The target is a Cro/CI family transcriptional regulator from Clostridium, or possibly one domain of it. The binder is a nanobody.

Target sequence: MLKNKRLKLNLSIEELSIKLNIKEDYLRKLEDYPNTCDPDINLIIKLSKALKLNPVKVFLFFVEHIKKQDK

Starting nanobody: QVQLVETGGGLVQPGGSLRLSCTASGYTSRIYVMNWVRQAPGKGLEWLSGILQDLGVTYYVDSVKGRFTISRDNAKNTLYLQMNSLQPDDTAVYFCARVDFGSRGSRWRIYWGQGTQVTVSS

Predicted structure:
């Protein structure tokens, strides 16, 4: 979801990583391995603004694969 | 320490409606997302909807968009899920979940309720 939106906006990994003030490798991890990442709320908001997405939709992209730990 | 208690589940006929409630106590953070998540028998968790506290921004997955409405009563510390046009596929245990964004690294803290059963059957 995030990678496709970035590409539709013609943003390189370098350009988006600068906008987000994060390393390029971390941005690749956010796009390709979201289930391994816990971005903070500031990063979620910056990412939603840069990609023109709903911030709760961005949040759900990262949380959707988390197992319920206390059932 | 956050405690969450869901109520409002039950048996309804197809096409029926239910309103779930989630009452929260023991607040420890100021910025969080409140969520409704369901688990059908033998299946994984499905994160249905969320509301970002303070901003009031909401989101729904496509399968419930237009049928379910998330809302909040801050005075009662209560989260709601209004569920309309219920179908047998909506049968599941429904959980509220609070996700706090931690300041001590990258790990989120997730608080879960115990869940409430919703059964849609004639």
């Amino acid at each position: 979801m995030l990678k496709n939106k970035r590409l539709k906006l013609n943003l390189s990994i370098e350009e988006l990583s600068i906008k987000l003030n994060i390393k390029e490798d971390y941005l690749r991890k956010l796009e390709d391995y979201p289930n391994t990442c816990d971005p903070d709320i500031n990063l979620i908001i910056k990412l939603s603004k840069a990609l023109k997405l709903n911030p709760v939709k961005v949040f759900l992209f990262f949380v959707e694969h988390i197992k319920k730990q206390d059932k | 320490q956050v405690q969450l208690v869901e109520t409002g589940g039950g048996l309804v006929q197809p096409g029926g409606s239910l309103r779930l409630s989630c009452t929260a106590s023991g607040y420890t953070s100021r910025i969080y997302v409140m969520n409704w998540v369901r688990q059908a028998p033998g299946k994984g968790l499905e994160w249905l909807s969320g509301i970002l506290q303070d901003l009031g921004v909401t989101y729904y997955v496509d399968s419930v968009k237009g049928r379910f409405t998330i809302s909040r009563d801050n005075a009662k510390n209560t989260l709601y899920l209004q569920m309309n046009s219920l179908q047998p596929d909506d049968t599941a245990v429904y959980f509220c979940a609070r996700v706090d964004f931690g300041s001590r690294g990258s790990r989120w803290r997730i608080y879960w309720g115990q869940g409430t059963q919703v059964t849609v059957s004639s």

The site on the target is a mostly helical patch of hydrophobic residues, including Ile41, Ile44, Val56, Phe59, Leu60 and Val63, with polar loop residues such as Asp38, Asp40, Asn54 and Glu64. Numbering runs sequentially along each chain and follows no antibody scheme. All structures and binding effects described here are computed, and none has been measured. Each variant is compared with the parent sequence, meaning the best design so far.

Problem: What happens on swapping the binder's asparagine 35 to serine in CDR1 and valine 57 to tyrosine in CDR2?

Solution: The pair is expected to make little difference, so the parent sequence stays. Ser35 gives up the contact with target Phe59, and Tyr57 meets only target Pro55, where valine also reached Val56. Neither lost contact seems essential in this combination.

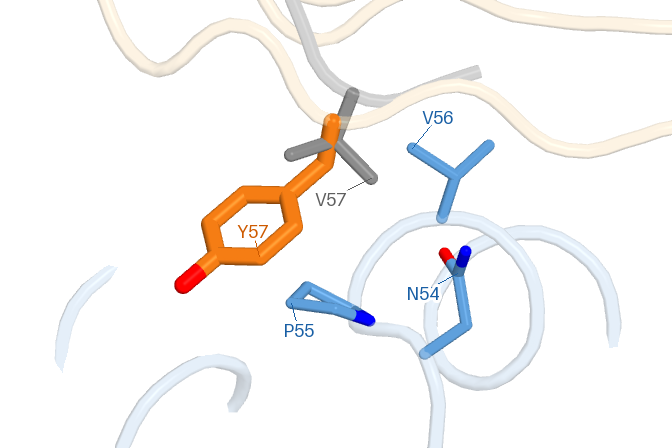
Valine 57 to tyrosine, with the old side chain gray, the new one orange, and target Asn54, Pro55 and Val56 blue. The close-ups each come from a single predicted structure, whose polar contacts are dashed; the discussion ignores those that don't recur across predictions.

Problem: What about valine 33 to glutamate in CDR1, with arginine 107 to phenylalanine in CDR3?

Solution: This variant is expected to hurt badly. Val33 rested against target Phe59 and Arg107 grazed target Asp38, but now no reliable binding arrangement emerges. Burying a charge beside an aromatic ring is a plausible cause, though either swap could be responsible.

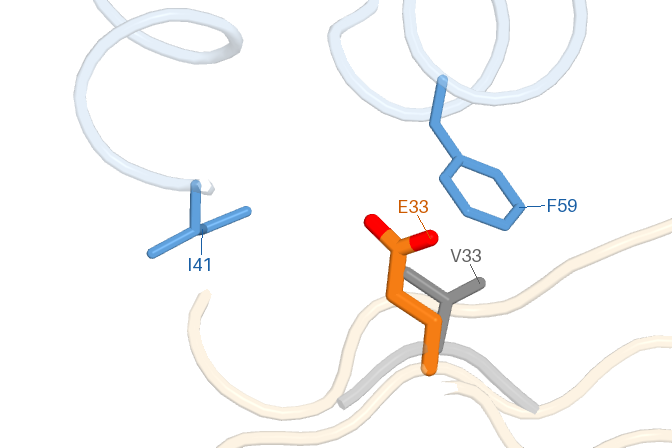
Valine 33 to glutamate, overlaid on the parent's pose, near target Ile41 and Phe59.

Problem: How does phenylalanine 101 to isoleucine in CDR3 fare?

Solution: Predicted binding is about the same, and the swap is not kept. Both side chains touch target Ile41 and Phe59, while isoleucine trades Ile44 for Asp40. A branched hydrophobic group can apparently stand in for the ring.

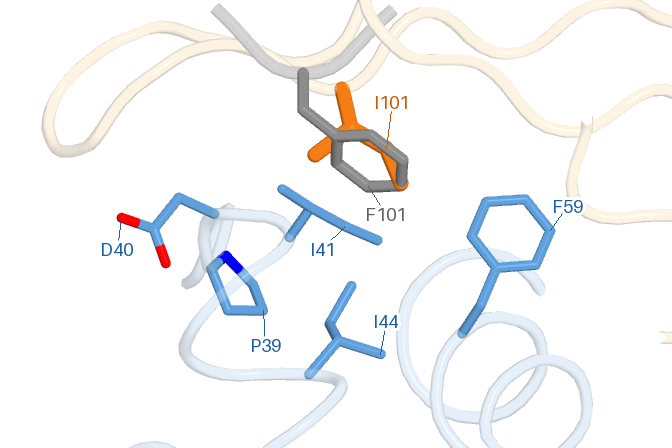
Phenylalanine 101 to isoleucine among target Asp40, Ile41, Ile44 and Phe59.

Problem: What does serine 106 to histidine do in CDR3?

Solution: No real change is expected, so serine stays. Its faint contact with target Asp38 disappears, as does the one between binder Asn35 and target Phe59. Histidine finds no lasting partner, suggesting that this position contributes little.

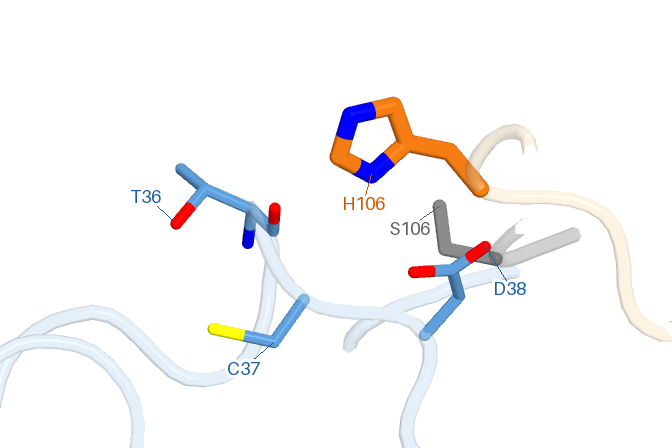
Serine 106 to histidine near target Thr36, Cys37 and Asp38, with the old binder overlaid on the new pose.

Problem: What follows from asparagine 35 to arginine in CDR1, plus threonine 58 to leucine in CDR2?

Solution: Together they are expected to hurt severely. Asn35 lay against target Phe59, and Thr58 made a backbone hydrogen bond to target Asn54. The variant cannot be placed on the target with confidence, and this pair alone cannot tell us which swap is responsible.

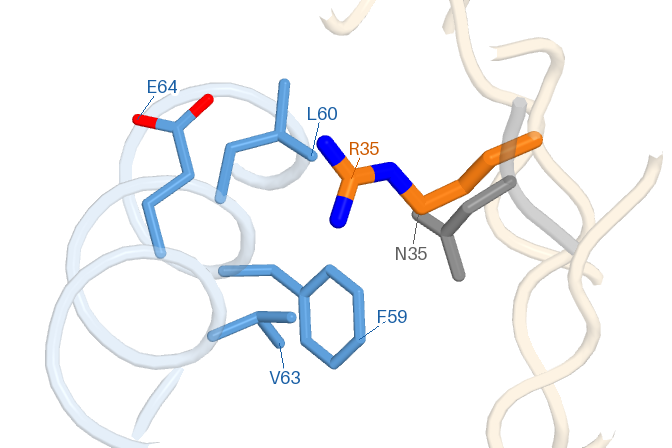
Asparagine 35 to arginine beside target Phe59, Leu60, Val63 and Glu64.

Problem: And asparagine 35 to arginine by itself?

Solution: It too is expected to hurt severely, again leaving no dependable model of the complex. Arginine is therefore enough to account for the previous result. Since serine was tolerated in a pair, the likely trouble is fitting a long, charged side chain against target Phe59.

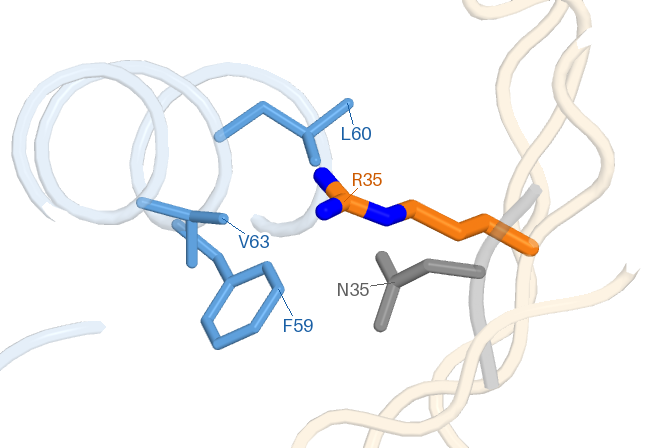
Asparagine 35 to arginine beside target Phe59, Leu60 and Val63.

Problem: What is the effect of isoleucine 110 to tyrosine in CDR3?

Solution: This swap is expected to help, and it enters the parent sequence. Isoleucine touched only target Ile66, whereas tyrosine spans Val63 and Ile66. The binder's framework Trp47 also gains contact with target Phe59. The broader ring probably covers more of the hydrophobic surface.

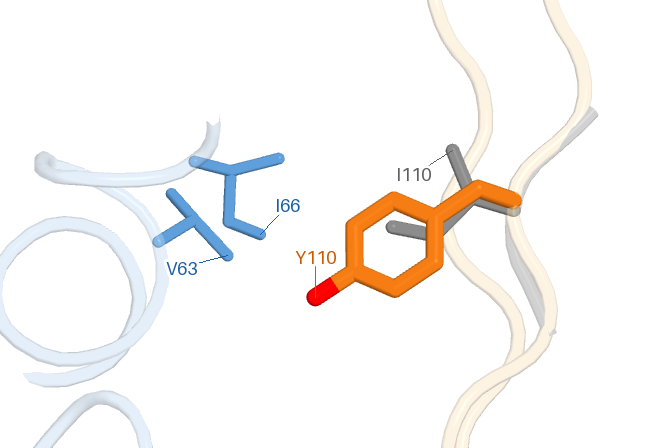
Isoleucine 110 to tyrosine with target Val63 and Ile66.

Problem: Next door in CDR3, what does arginine 109 to lysine do?

Solution: The prediction is essentially unchanged, and arginine is retained. Neither side chain holds a steady contact with the target, so exchanging one positive residue for another presumably disturbs little.

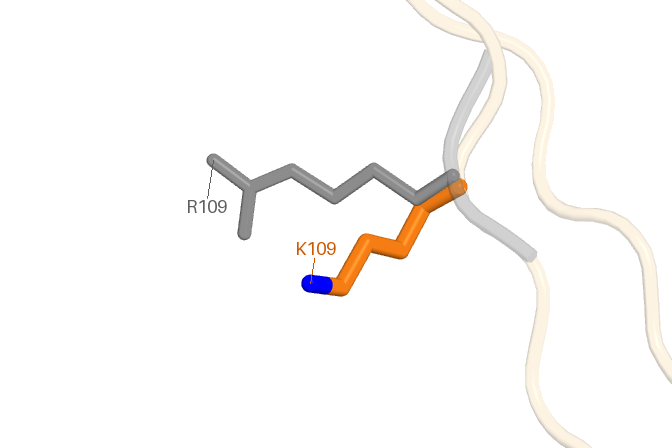
Arginine 109 to lysine, with no target residue close enough to draw.

Problem: How about arginine 104 to lysine, also in CDR3?

Solution: The swap is expected to be neutral and is left behind. In this parent, Arg104 only brushes target Asp40. Lysine keeps the positive charge but makes no consistent contact, so little appears to be lost.

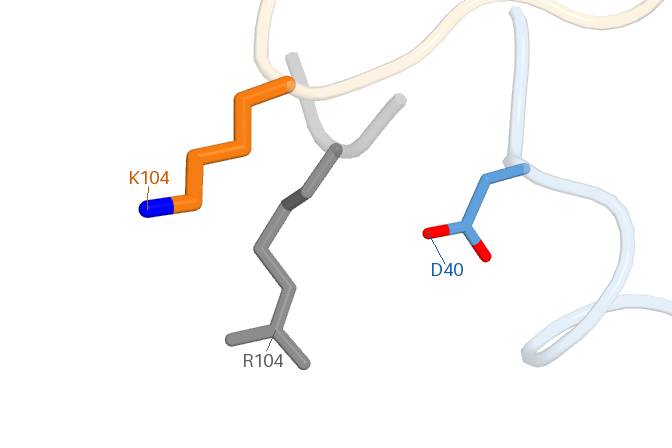
Arginine 104 to lysine near target Asp40.

Problem: What comes of valine 99 to tryptophan in CDR3?

Solution: Tryptophan is expected to hurt greatly. Valine sat against target Phe59, and with the double ring in its place the model finds no convincing fit. The space there is probably too tight for so much bulk.

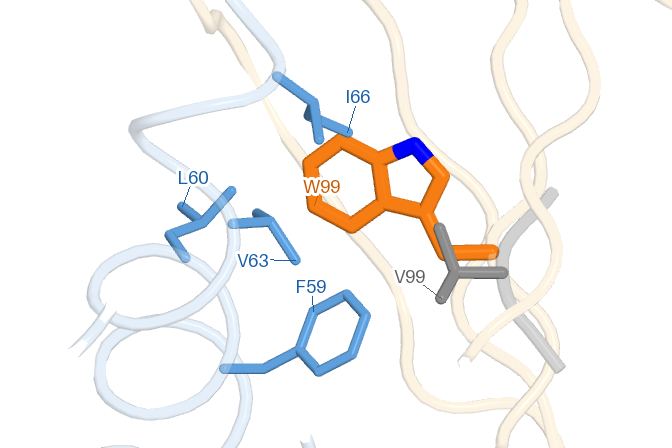
Valine 99 to tryptophan with target Phe59, Leu60, Val63 and Ile66.

Problem: With Tyr110 now in the binder, how does phenylalanine 101 to isoleucine fare?

Solution: This time it is expected to help, and it is carried forward. Isoleucine again contacts target Asp40, Ile41 and Phe59, where phenylalanine met Ile41, Ile44 and Phe59. Binder Asn35 and Trp47 both lose touch with Phe59. These contacts do not explain the gain, but the result suggests that a swap's value can depend on the surrounding sequence.

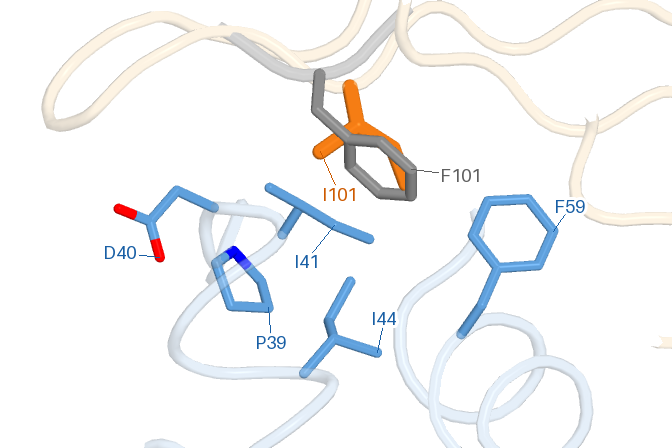
Phenylalanine 101 to isoleucine beside target Pro39, Asp40, Ile41, Ile44 and Phe59.

Problem: What does leucine 52 to valine do in CDR2?

Solution: Conservative as it looks, the swap is expected to hurt a great deal. Leucine nestles against target Ile41, which the shorter valine scarcely reaches. Length seems to matter here as well as hydrophobicity.

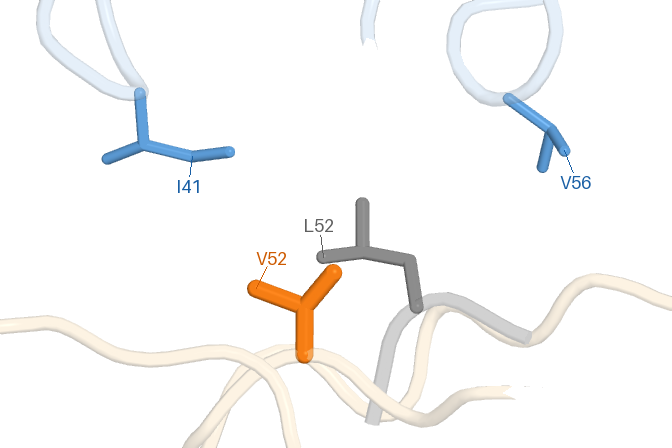
Leucine 52 to valine with target Ile41 and Val56.

Problem: What if we swap valine 33 to aspartate in CDR1 and tyrosine 110 to lysine in CDR3?

Solution: The combination is expected to hurt badly, and no trustworthy pose is found. Val33 contacted target Phe59, while Tyr110, in the current parent, lay against target Glu64 and hydrogen-bonded to its backbone. Both variants with an acid at position 33 fare poorly, consistent with a nonpolar setting, but neither isolates that swap.

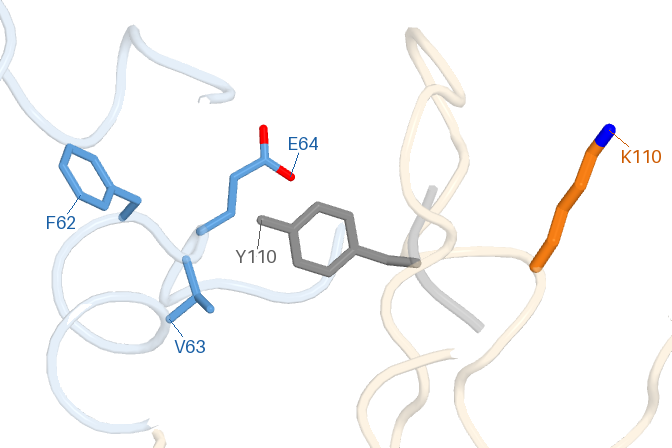
Tyrosine 110 to lysine, overlaid on the parent's pose, near target Phe62, Val63 and Glu64.

Problem: How does CDR3 respond to valine 99 to tyrosine?

Solution: Like tryptophan, tyrosine is expected to hurt severely. Where valine fitted against target Phe59, the binder now has no well-defined placement. Two aromatic replacements with the same result strengthen the case for a size limit.

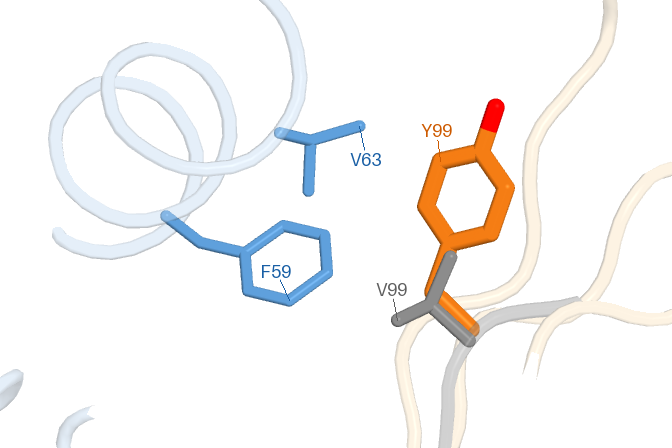
Valine 99 to tyrosine with target Phe59 and Val63.

Problem: What about valine 57 to glutamate in CDR2?

Solution: Glutamate is expected to hurt sharply. Valine covered target Pro55 and Val56, and the new complex cannot be modelled with confidence. The larger tyrosine was tolerated here in an earlier pair, so charge against a nonpolar surface is a likelier cause than size.

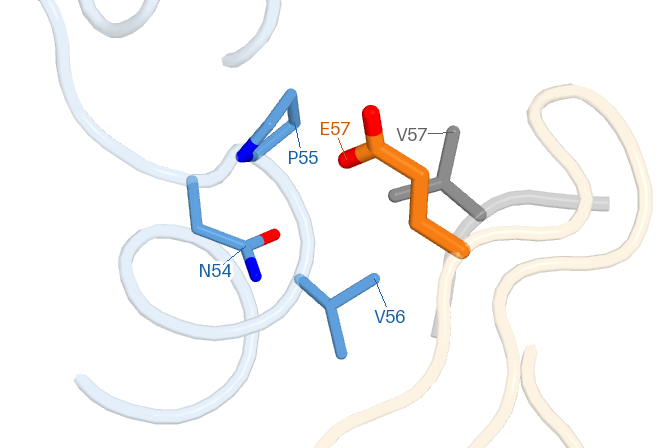
Valine 57 to glutamate near target Asn54, Pro55 and Val56.

Problem: What is the effect of tyrosine 110 to phenylalanine in CDR3?

Solution: Removing the hydroxyl is expected to hurt, so tyrosine stays. Phenylalanine touches target Val63 but loses both the packing against Glu64 and the hydrogen bond to its backbone. Tyrosine's polar tip thus appears to add something beyond the ring.

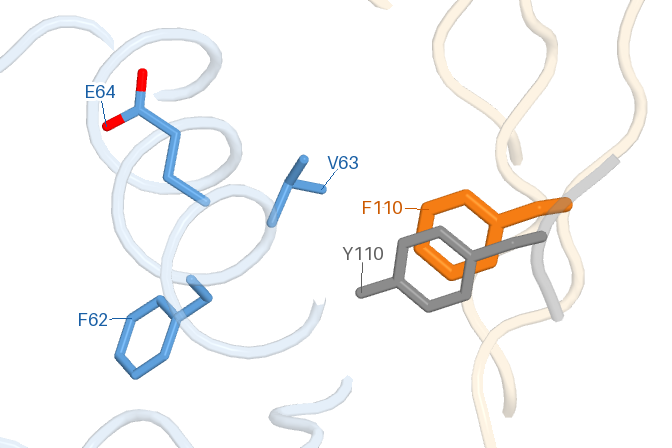
Tyrosine 110 to phenylalanine beside target Phe62, Val63 and Glu64.

Problem: What happens with arginine 104 to valine in CDR3?

Solution: This is expected to hurt. In the current parent, Arg104 forms a salt bridge with target Asp40, which valine can only lean against. Lysine was tolerated earlier, so positive charge is probably the useful feature.

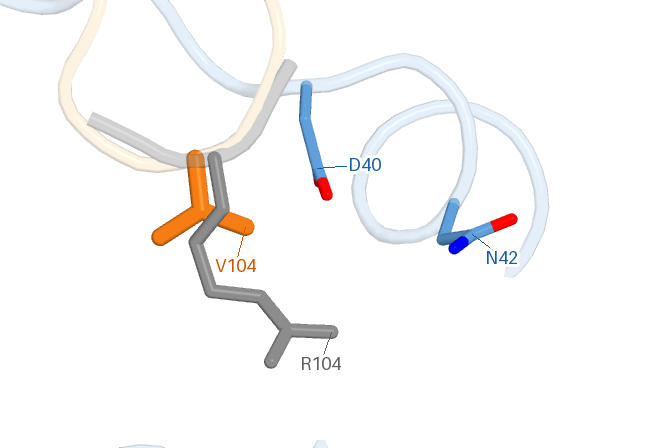
Arginine 104 to valine near target Asp40 and Asn42.

Problem: How do aspartate 54 to isoleucine and threonine 58 to isoleucine, both in CDR2, fare together?

Solution: The pair is expected to help, and both join the parent sequence. Binder position 54 has no stable target contact before or after, and position 58 keeps its backbone hydrogen bond to target Asn54. The contacts leave the gain unexplained, and neither swap can take sole credit.

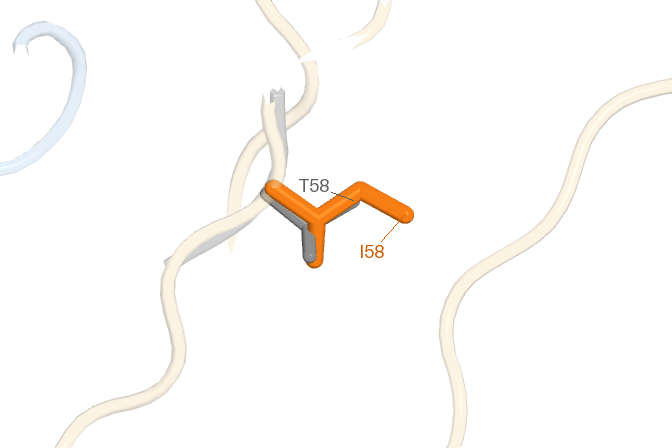
Threonine 58 to isoleucine, with no target residue near enough to draw.

Problem: What does valine 33 to tyrosine do in CDR1?

Solution: It is expected to hurt greatly. Tyrosine keeps valine's contact with target Phe59, adds Ile41 and Val56, and hydrogen-bonds to the backbone of Pro55. Elsewhere, binder Ile101 loses the contact it had by now made with target Ile44, and Tyr110 gains target Val63 but loses its hydrogen bond to Glu64. The ring may be nudging CDR3 out of place, so that local gains come at a greater cost elsewhere.

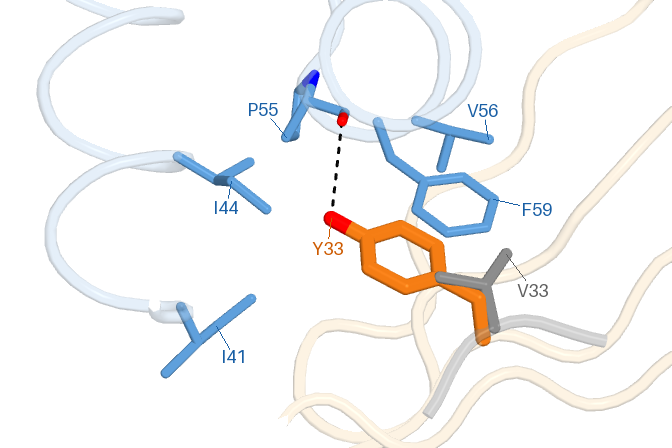
Valine 33 to tyrosine among target Ile41, Ile44, Pro55, Val56 and Phe59.

The best design overall carries aspartate 54 to isoleucine, threonine 58 to isoleucine, phenylalanine 101 to isoleucine and isoleucine 110 to tyrosine. It is predicted to bind far better than the starting nanobody, and its interface is modelled with confidence.

Final sequence: QVQLVETGGGLVQPGGSLRLSCTASGYTSRIYVMNWVRQAPGKGLEWLSGILQILGVIYYVDSVKGRFTISRDNAKNTLYLQMNSLQPDDTAVYFCARVDIGSRGSRWRYYWGQGTQVTVSS

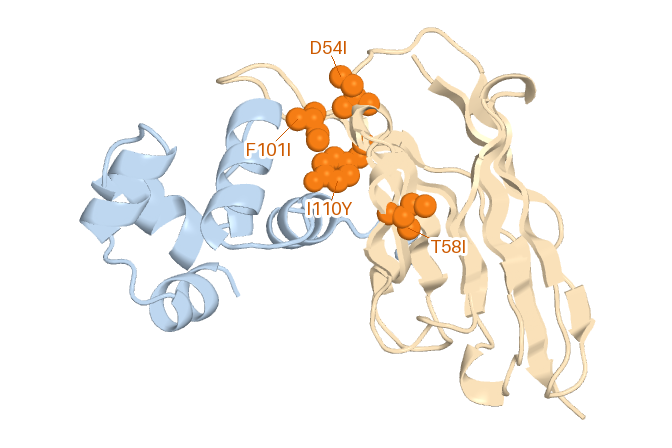
The final complex, with the target pale blue, the binder pale orange and the side chains that differ from the start as orange spheres.

So what does this target want? The predictions favor compact, uncharged binder residues around target Phe59, namely Val33, Asn35 and Val99. They also favor aliphatic side chains of the right reach nearby, with Leu52 and Ile101 against target Ile41, and Val57 against Pro55 and Val56. Binder Trp108 lies across the hydrophobic patch and hydrogen-bonds to target Asp38 and Pro39, while Ile31, Trp47, Tyr59, Phe95 and Trp112 add further packing, though none of these was varied.

Toward the target's acidic loops, the predictions favor a tyrosine at binder position 110 that can bond to the Glu64 backbone, and probably a positive charge at 104. In the final model, it is binder Arg107 that forms salt bridges, with target Asp38 and Glu64. Isoleucines at binder positions 54 and 58 are favored as a pair. The changes to avoid are large rings at 33 or 99, arginine at 35, a shorter side chain at 52, and negative charge at 57 and probably at 33.